Designing a nanobody against PqqD

The target is the bacterial pyrroloquinoline quinone biosynthesis protein PqqD: MLNKKLKLSPSVLKRFEPSVGYCFYNARNKACINTDYTSGTIVAALDGTLSVKEVLDILLENNKDVSSETLKEKLVNIFETLLKEEFLDEID

The starting nanobody, numbered sequentially rather than by an antibody scheme, is: DVQLQESGGGLVQAGGSLRLSCAASGSILSFVKIGWWRQAPGKEREFVARIFMGRSTKLADSVKGRFTISIDSAENTLALQMNRLKPEDTAVYYCFAFDHYDYWGQGTQVTVSS

In silico complex, binder last:
């Protein structure tokens, strides 16, 4: 997982609402997912140039009070779910 | 709304250098992602370089060791220093920023002659 580069699928439409967060709609399978704006901002920024390790490292720098193992587990679980639901594509 | 304006493009001989600049209407350090993409005639737009959350830089393999990306916070600009230019680097170069919405500049032409 950590060496994977992930990209928001081209079939996914993103919408940001400042008071709510993000809404992602996947036109390929018609699934919809809502996220808080922190999780949604990370997902929306994925463009195949970011590895999971890069994302985790930056998040750990910004959240020094959170256990690195806890943050890693949560992030990996989110990305695995989004890959399975085809919201994210894996790039080499 | 964020506005991005590129400058510094032009015609240069192979082996030469150019420095591209991108001015932003908002604080450049506040973007989640900011960088450079390029598009050659008849090709898809391709990644060149980006800075993620003001800290993590990435360059495409084709430009590593030749290009450098940086932020000048005093001028509120993003820069791309391009050294040892090759004809293959000929493209329109676009500044790109993201902070919840995608913002693209208008592009600046770089032409590298042999």
């Amino acid at each position: 997982m950590l060496n994977k580069k992930l990209k928001l699928s081209p079939s996914v439409l993103k919408r940001f609402e400042p008071s709510v967060g993000y809404c992602f709609y996947n036109a390929r399978n018609k699934a919809c997912i809502n996220t808080d704006y922190t999780s949604g901002t990370i997902v929306a920024a994925l463009d195949g140039t970011l590895s999971v390790k890069e994302v985790l490292d930056i998040l750990l720098e910004n959240n020094k009070d959170v256990s690195s193992e806890t943050l890693k587990e949560k992030l990996v679980n989110i990305f695995e779910t989004l890959l399975k639901e085809e919201f994210l594509d894996e790039i080499d | 709304d964020v506005q991005l304006q590129e400058s510094g493009g032009g015609l240069v001989q192979a082996g030469g250098s150019l420095r591209l600049s991108c001015a932003a209407s908002g604080s450049i350090l506040s973007f989640v992602k900011i960088g450079w993409w390029r598009q050659a005639p008849g090709k898809e737009r391709e990644f060149v370089a980006r800075i993620f959350m003001g800290r993590s830089t990435k360059l495409a393999d084709s430009v590593k060791g030749r290009f450098t990306i940086s932020i000048d916070s005093a001028e509120n600009t993003l820069a791309l220093q391009m050294n040892r230019l090759k004809p293959e680097d000929t493209a329109v170069y676009y500044c790109f920023a993201f902070d919840h919405y995608d913002y693209w500049g208008q592009g600046t032409q770089v032409t590298v002659s042999s």

None of these binders has been made or tested, and all structures and binding effects are predictions.

Round 1. The replacements are F52→I + D102→E. In the binder's CDR2, F52 rests against the target's L50 and I58, while D102 in CDR3 forms a salt bridge with the target's K14. Here the pair lowers predicted binding, and the starting design stays. No reliable pose emerges, so we cannot tell whether the lost ring or the longer acid is responsible.

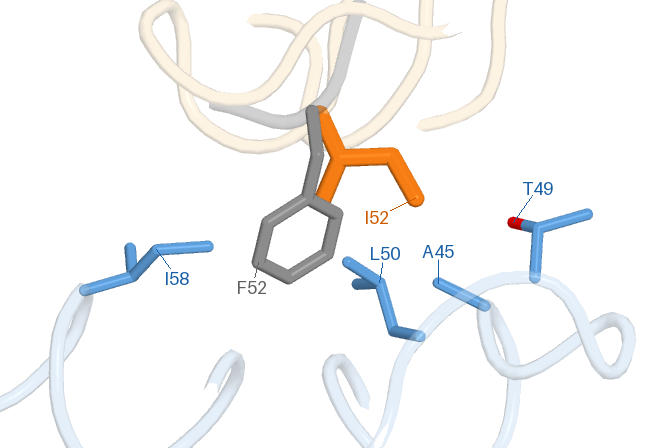
F52→I beside target A45, T49, L50 and I58, with the old side chain gray, the new one orange and the target's residues blue. Each close-up shows one of several predicted models, with close polar atoms joined by dashes; some don't hold up in repeat predictions, and the text doesn't count them.

Round 2. F98→W + H100→V alters CDR3, where F98 lies against the target's helical A44 and A45, and H100 touches its F16, Y37 and T41 and hydrogen-bonds to its Y22. The pair is expected to weaken binding sharply and is dropped. The binder has no dependable placement. Tryptophan may be too bulky, or valine a poor substitute, but the two effects cannot be separated.

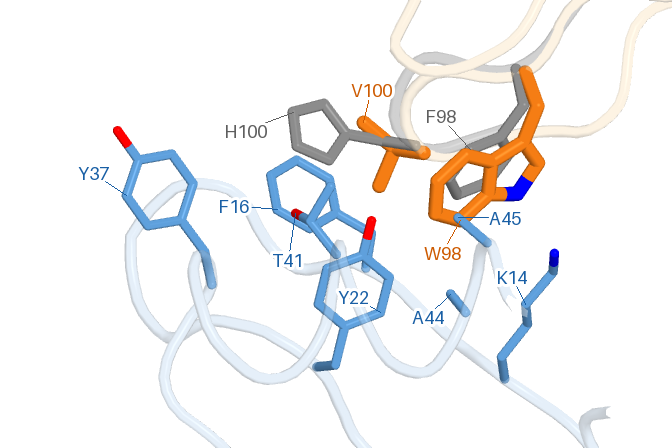
F98→W + H100→V laid onto the earlier pose, near target F16, Y22, Y37, T41, A44 and A45.

Round 3. S56→N replaces a CDR2 serine that hydrogen-bonds to the target's E54 and touches its I58. As a result, predicted affinity roughly holds, and the starting design is retained. Asparagine keeps the I58 contact without the hydrogen bond, and the binder's R50 gains contact with the target's L50. That exposed bond may be worth little, since water can serve as a partner instead.

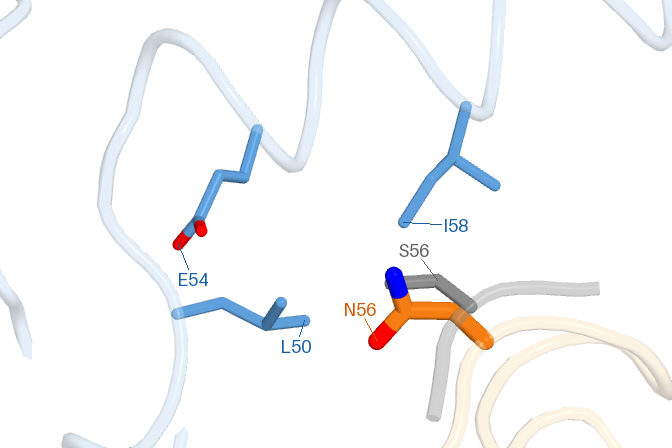
S56→N with target L50, E54 and I58.

Round 4. F52→Y adds a hydroxyl to the ring that meets the target's L50 and I58. Once it is made, the predicted interaction is undermined, so phenylalanine stays. The pose becomes uncertain. A plausible reason is that this nonpolar patch offers the hydroxyl neither room nor a partner.

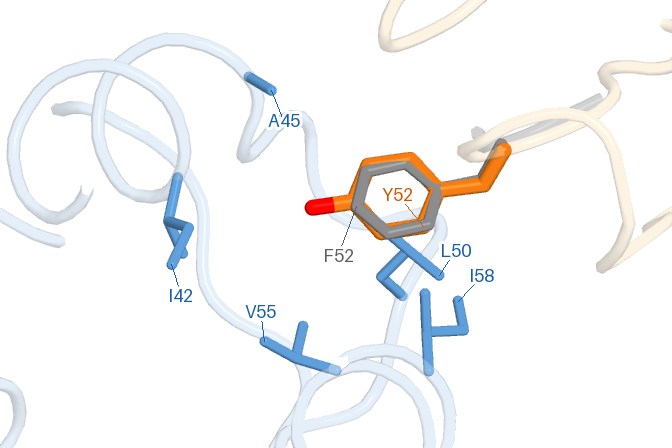
F52→Y among target I42, A45, L50, V55 and I58.

Round 5. K58→Y replaces a CDR2 lysine that sits near another positive charge, the target's K5. When it is modeled, the complex is stabilized, and this becomes the best design so far. Tyrosine leans on the target's T49, which the binder's framework F47 no longer touches. The binder's R50 gains a salt bridge to target D47 and a hydrogen bond to T49, and its K33 settles against target A45. Relieved repulsion and added packing probably both help.

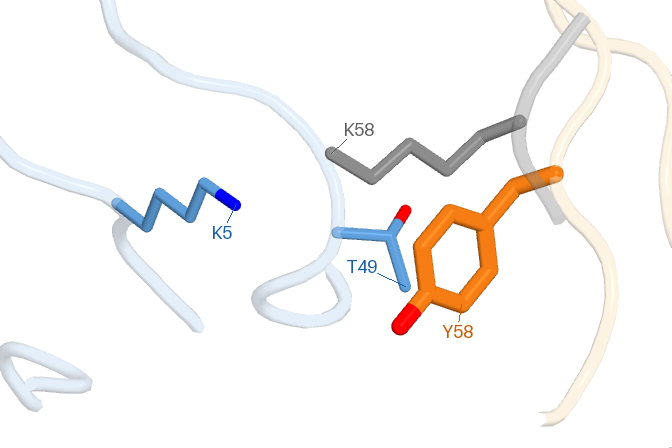
K58→Y with target K5 and T49.

Round 6. V32→A + F52→L shrinks two side chains: V32 in CDR1, which touches the target's T41, and F52 on the target's L50 and I58. Here the pair lowers predicted binding and is set aside. A32 only grazes T41, and L52 reaches L50 alone. Thinner packing could explain the loss, although neighboring contacts also shift and neither replacement is isolated.

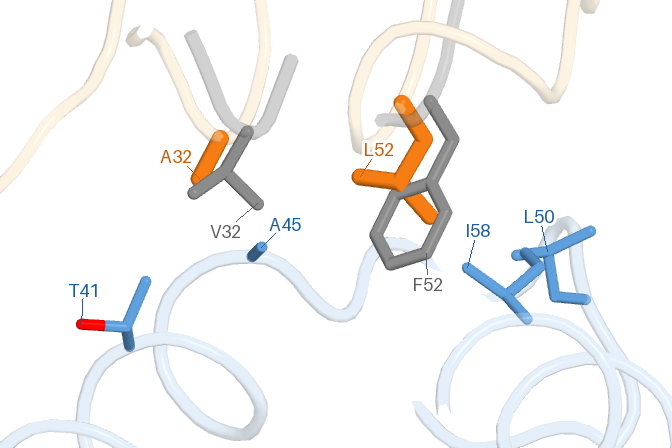
V32→A + F52→L with target T41, A45, L50 and I58.

Round 7. K33→G removes a CDR1 side chain that forms a salt bridge with the target's D47, lies against its A45 and hydrogen-bonds to the A45 backbone. This is expected to weaken binding greatly, so lysine stays. No trustworthy pose remains. Glycine offers no charge or reach and can loosen a loop, which suggests that K33 is an anchor.

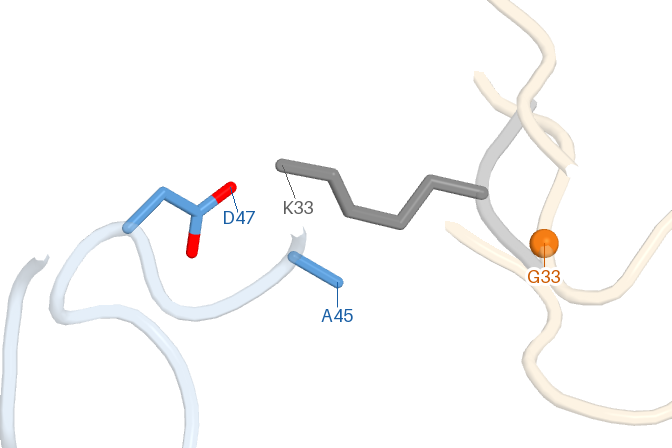
K33→G with target A45 and D47.

Round 8. F52→L now comes alone, replacing the ring on the target's L50 and I58. As a result, predicted affinity decreases, and the replacement is dropped. Leucine touches both residues and also target E54, so its own contacts do not explain the loss. Elsewhere, the binder's M53 leaves target L59 and H100 stops packing against target Y22. The ring may help seat the whole binder.

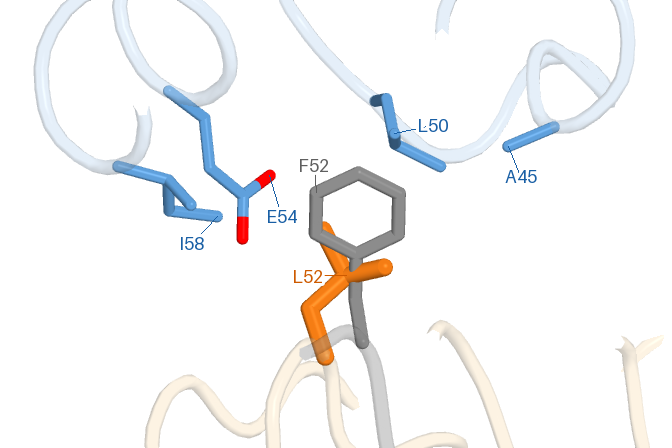
F52→L with target A45, L50, E54 and I58.

Round 9. M53→V shortens a CDR2 residue that lies on I58 and L59 in a target helix. Once it is made, the predicted interaction is undermined, and methionine stays. Valine makes no lasting contact, and the binder also loses F52's contact with target I58 and R50's salt bridge to target D47. A short, branched side chain probably cannot span the gap that flexible methionine crosses.

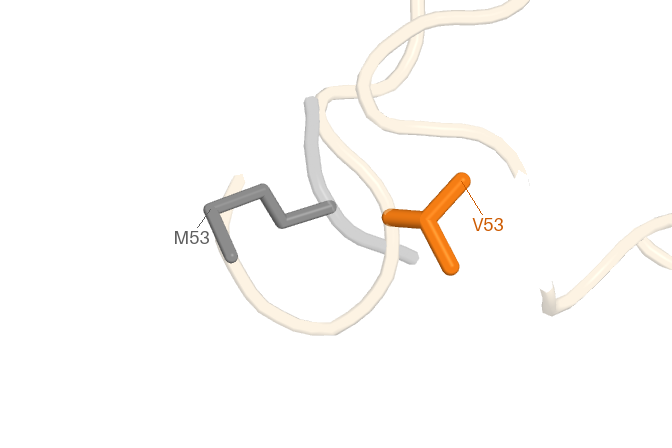
M53→V with the old binder laid onto the new pose and no target residue close enough to draw.

Round 10. R50→D reverses the charge of a CDR2 residue that pairs with the target's D47 and hydrogen-bonds to its T49. When it is modeled, the complex is severely destabilized, so arginine stays. The binder cannot be placed with confidence. Aspartate is likely too short to replace these bonds, and it brings negative charge toward the target's acidic D47 and E54.

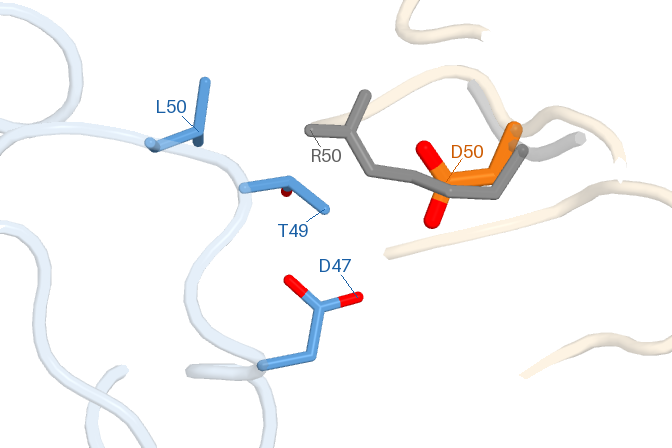
R50→D with target D47, T49 and L50.

Round 11. R50→H + R55→T replaces two CDR2 arginines. R50 engages the target's D47 and T49, while R55 forms a salt bridge with its E61 and hydrogen-bonds to its N62. Here the pair lowers predicted binding and is discarded. H50 still hydrogen-bonds to T49 but lacks the salt bridge, and T55 has no consistent contact. Losing the charge pairs is a likely cause, though their shares are unknown.

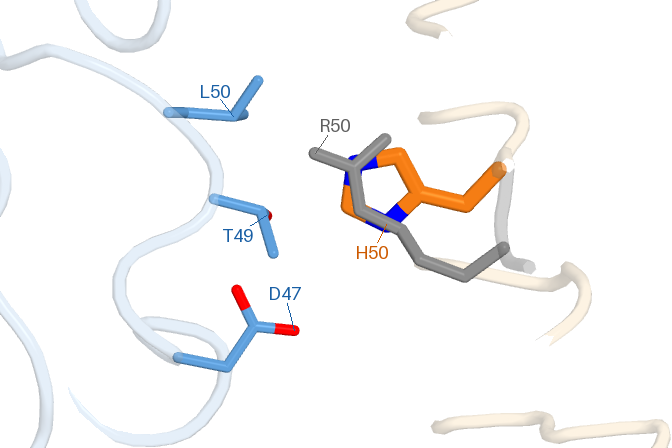
R50→H with target D47, T49 and L50.

Round 12. D99→N + H100→P changes CDR3. D99 has no steady partner, while H100 touches the target's F16, Y22 and T41, hydrogen-bonding to the last two. The pair is expected to improve binding and joins K58→Y in the best design so far. N99 hydrogen-bonds to target Y37. P100 rests on F16 and makes a backbone hydrogen bond to Y22, and the binder's F98 gains contact with Y22 and T41. The new bond to Y37 and a stiffer loop may both contribute.

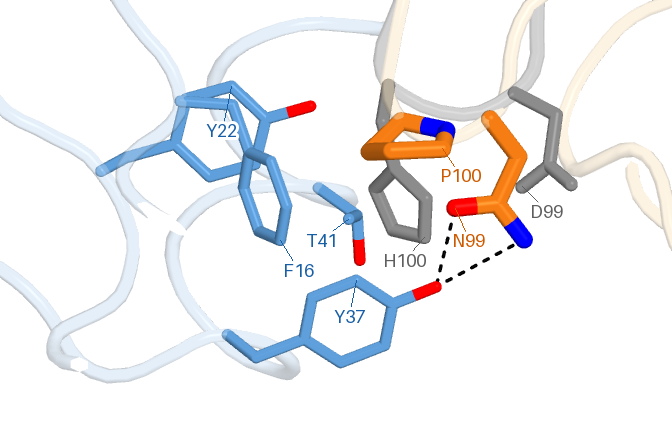
D99→N + H100→P with target F16, Y22, Y37 and T41.

Round 13. R55→N + P100→K replaces the arginine on the target's E61 and N62, and the proline on its F16 and Y22. As a result, predicted affinity decreases, and neither is kept. N55 finds no stable partner. K100 preserves proline's contacts, but the binder's N99 loses its bond to target Y37. Either the missing salt bridge or a looser CDR3 could be responsible.

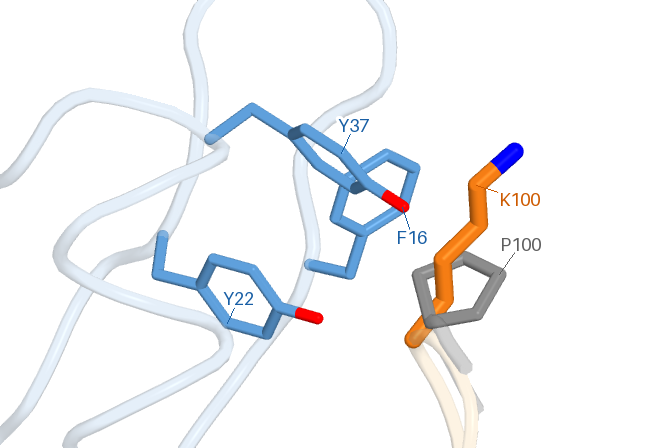
P100→K with target F16, Y22 and Y37.

Round 14. F98→L trims a CDR3 residue that touches the target's Y22, T41, A44 and A45. Once it is made, the predicted interaction is strengthened, and this becomes the best design so far. Leucine keeps only the alanine contacts, but the binder's V32 now meets target T41 and P100 meets target Y37. The smaller side chain may let its neighbors settle closer, so a residue can touch less and still serve the interface better.

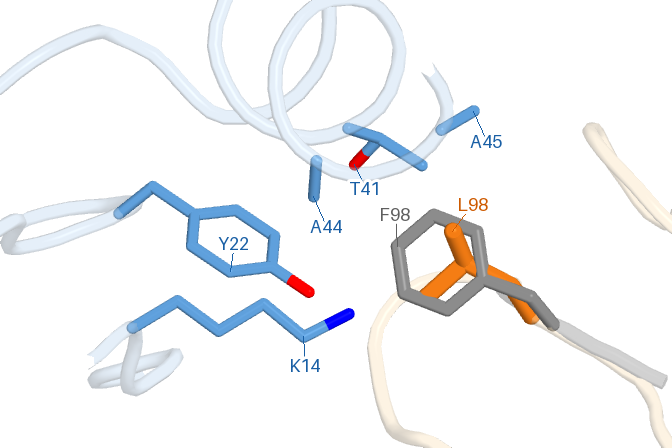
F98→L with target K14, Y22, T41, A44 and A45.

Round 15. P100→M replaces the proline that lies against the target's F16 and Y37 and bonds through its backbone to target Y22. When it is modeled, the complex is destabilized, so proline stays. Methionine keeps all these contacts, but the binder's N99 trades its Y37 bond for a backbone bond to Y22. The Y37 bond also vanishes in round 13, suggesting that proline shapes the loop to present N99.

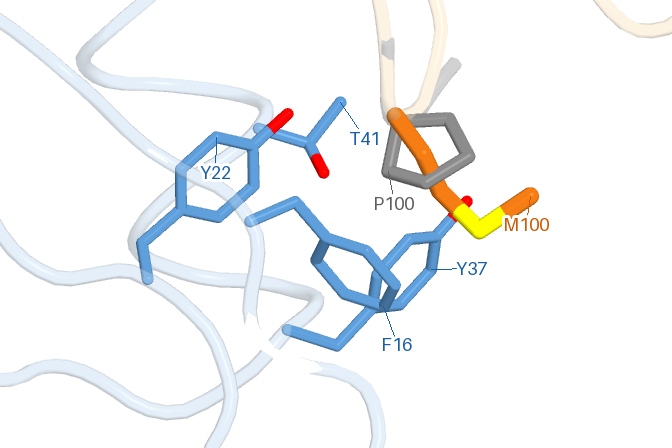
P100→M with target F16, Y22, Y37 and T41.

Round 16. R55→Y stands alone at a position that touches the target's I58, pairs with its E61 and hydrogen-bonds to its N62. This replacement lowers predicted binding and is dropped. Like threonine and asparagine before it, tyrosine holds no steady contact. The site appears to need arginine's combination of reach and positive charge.

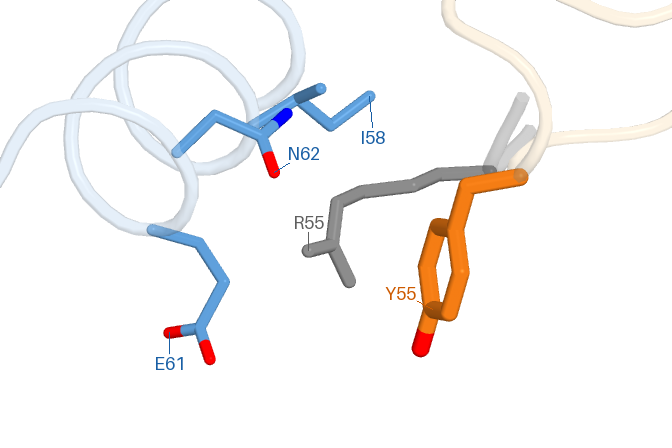
R55→Y with target I58, E61 and N62.

Round 17. F52→L returns in a design where the ring touches the target's A45, L50 and I58. It is expected to weaken binding sharply, so phenylalanine stays. Leucine retains only L50. The penalty exceeds that in round 8, perhaps because the ring now bridges more of the surface.

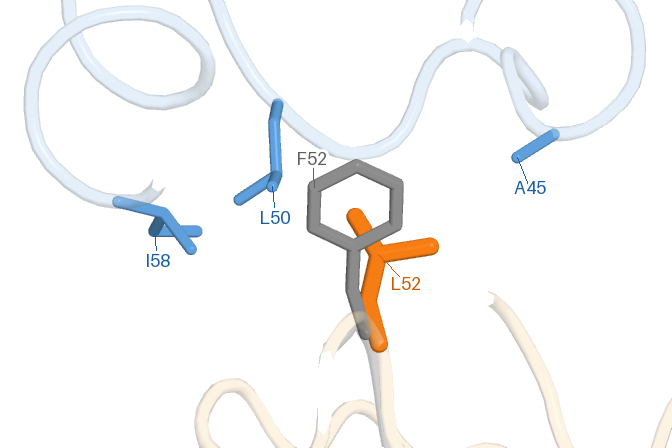
F52→L with target A45, L50 and I58.

The best design overall comes from round 14 and carries K58→Y + F98→L + D99→N + H100→P. It is predicted to bind far better than the start, with moderate confidence in the modeled interface.

Its sequence is: DVQLQESGGGLVQAGGSLRLSCAASGSILSFVKIGWWRQAPGKEREFVARIFMGRSTYLADSVKGRFTISIDSAENTLALQMNRLKPEDTAVYYCFALNPYDYWGQGTQVTVSS

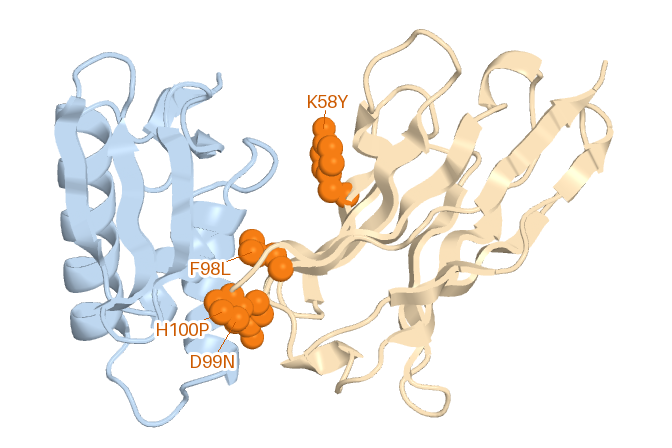
The final complex, with the target pale blue, the binder pale orange and side chains that differ from the start as orange spheres.

Against this target, the predictions favor a nonpolar core flanked by long, positive side chains. In the core, the binder's F52 covers the target's A45, L50 and I58, and its M53 reaches target I58 and L59. On the flanks, binder K33 pairs with target D47, R55 pairs with target E61, and R50 hydrogen-bonds to target T49. Binder position 58, near the target's K5, prefers neutral tyrosine to lysine.

In CDR3, the predictions favor a modest hydrophobic residue, L98, against the target's A44 and A45, followed by N99 and P100 to engage its F16, Y22 and Y37. The binder's Y101 also touches target F16 and its D102 pairs with target K14, though neither is varied alone. The predictions argue against removing the lysine at 33, putting an acid at 50, shrinking or hydroxylating the ring at 52, shortening 53, neutralizing 55, or giving up the proline at 100.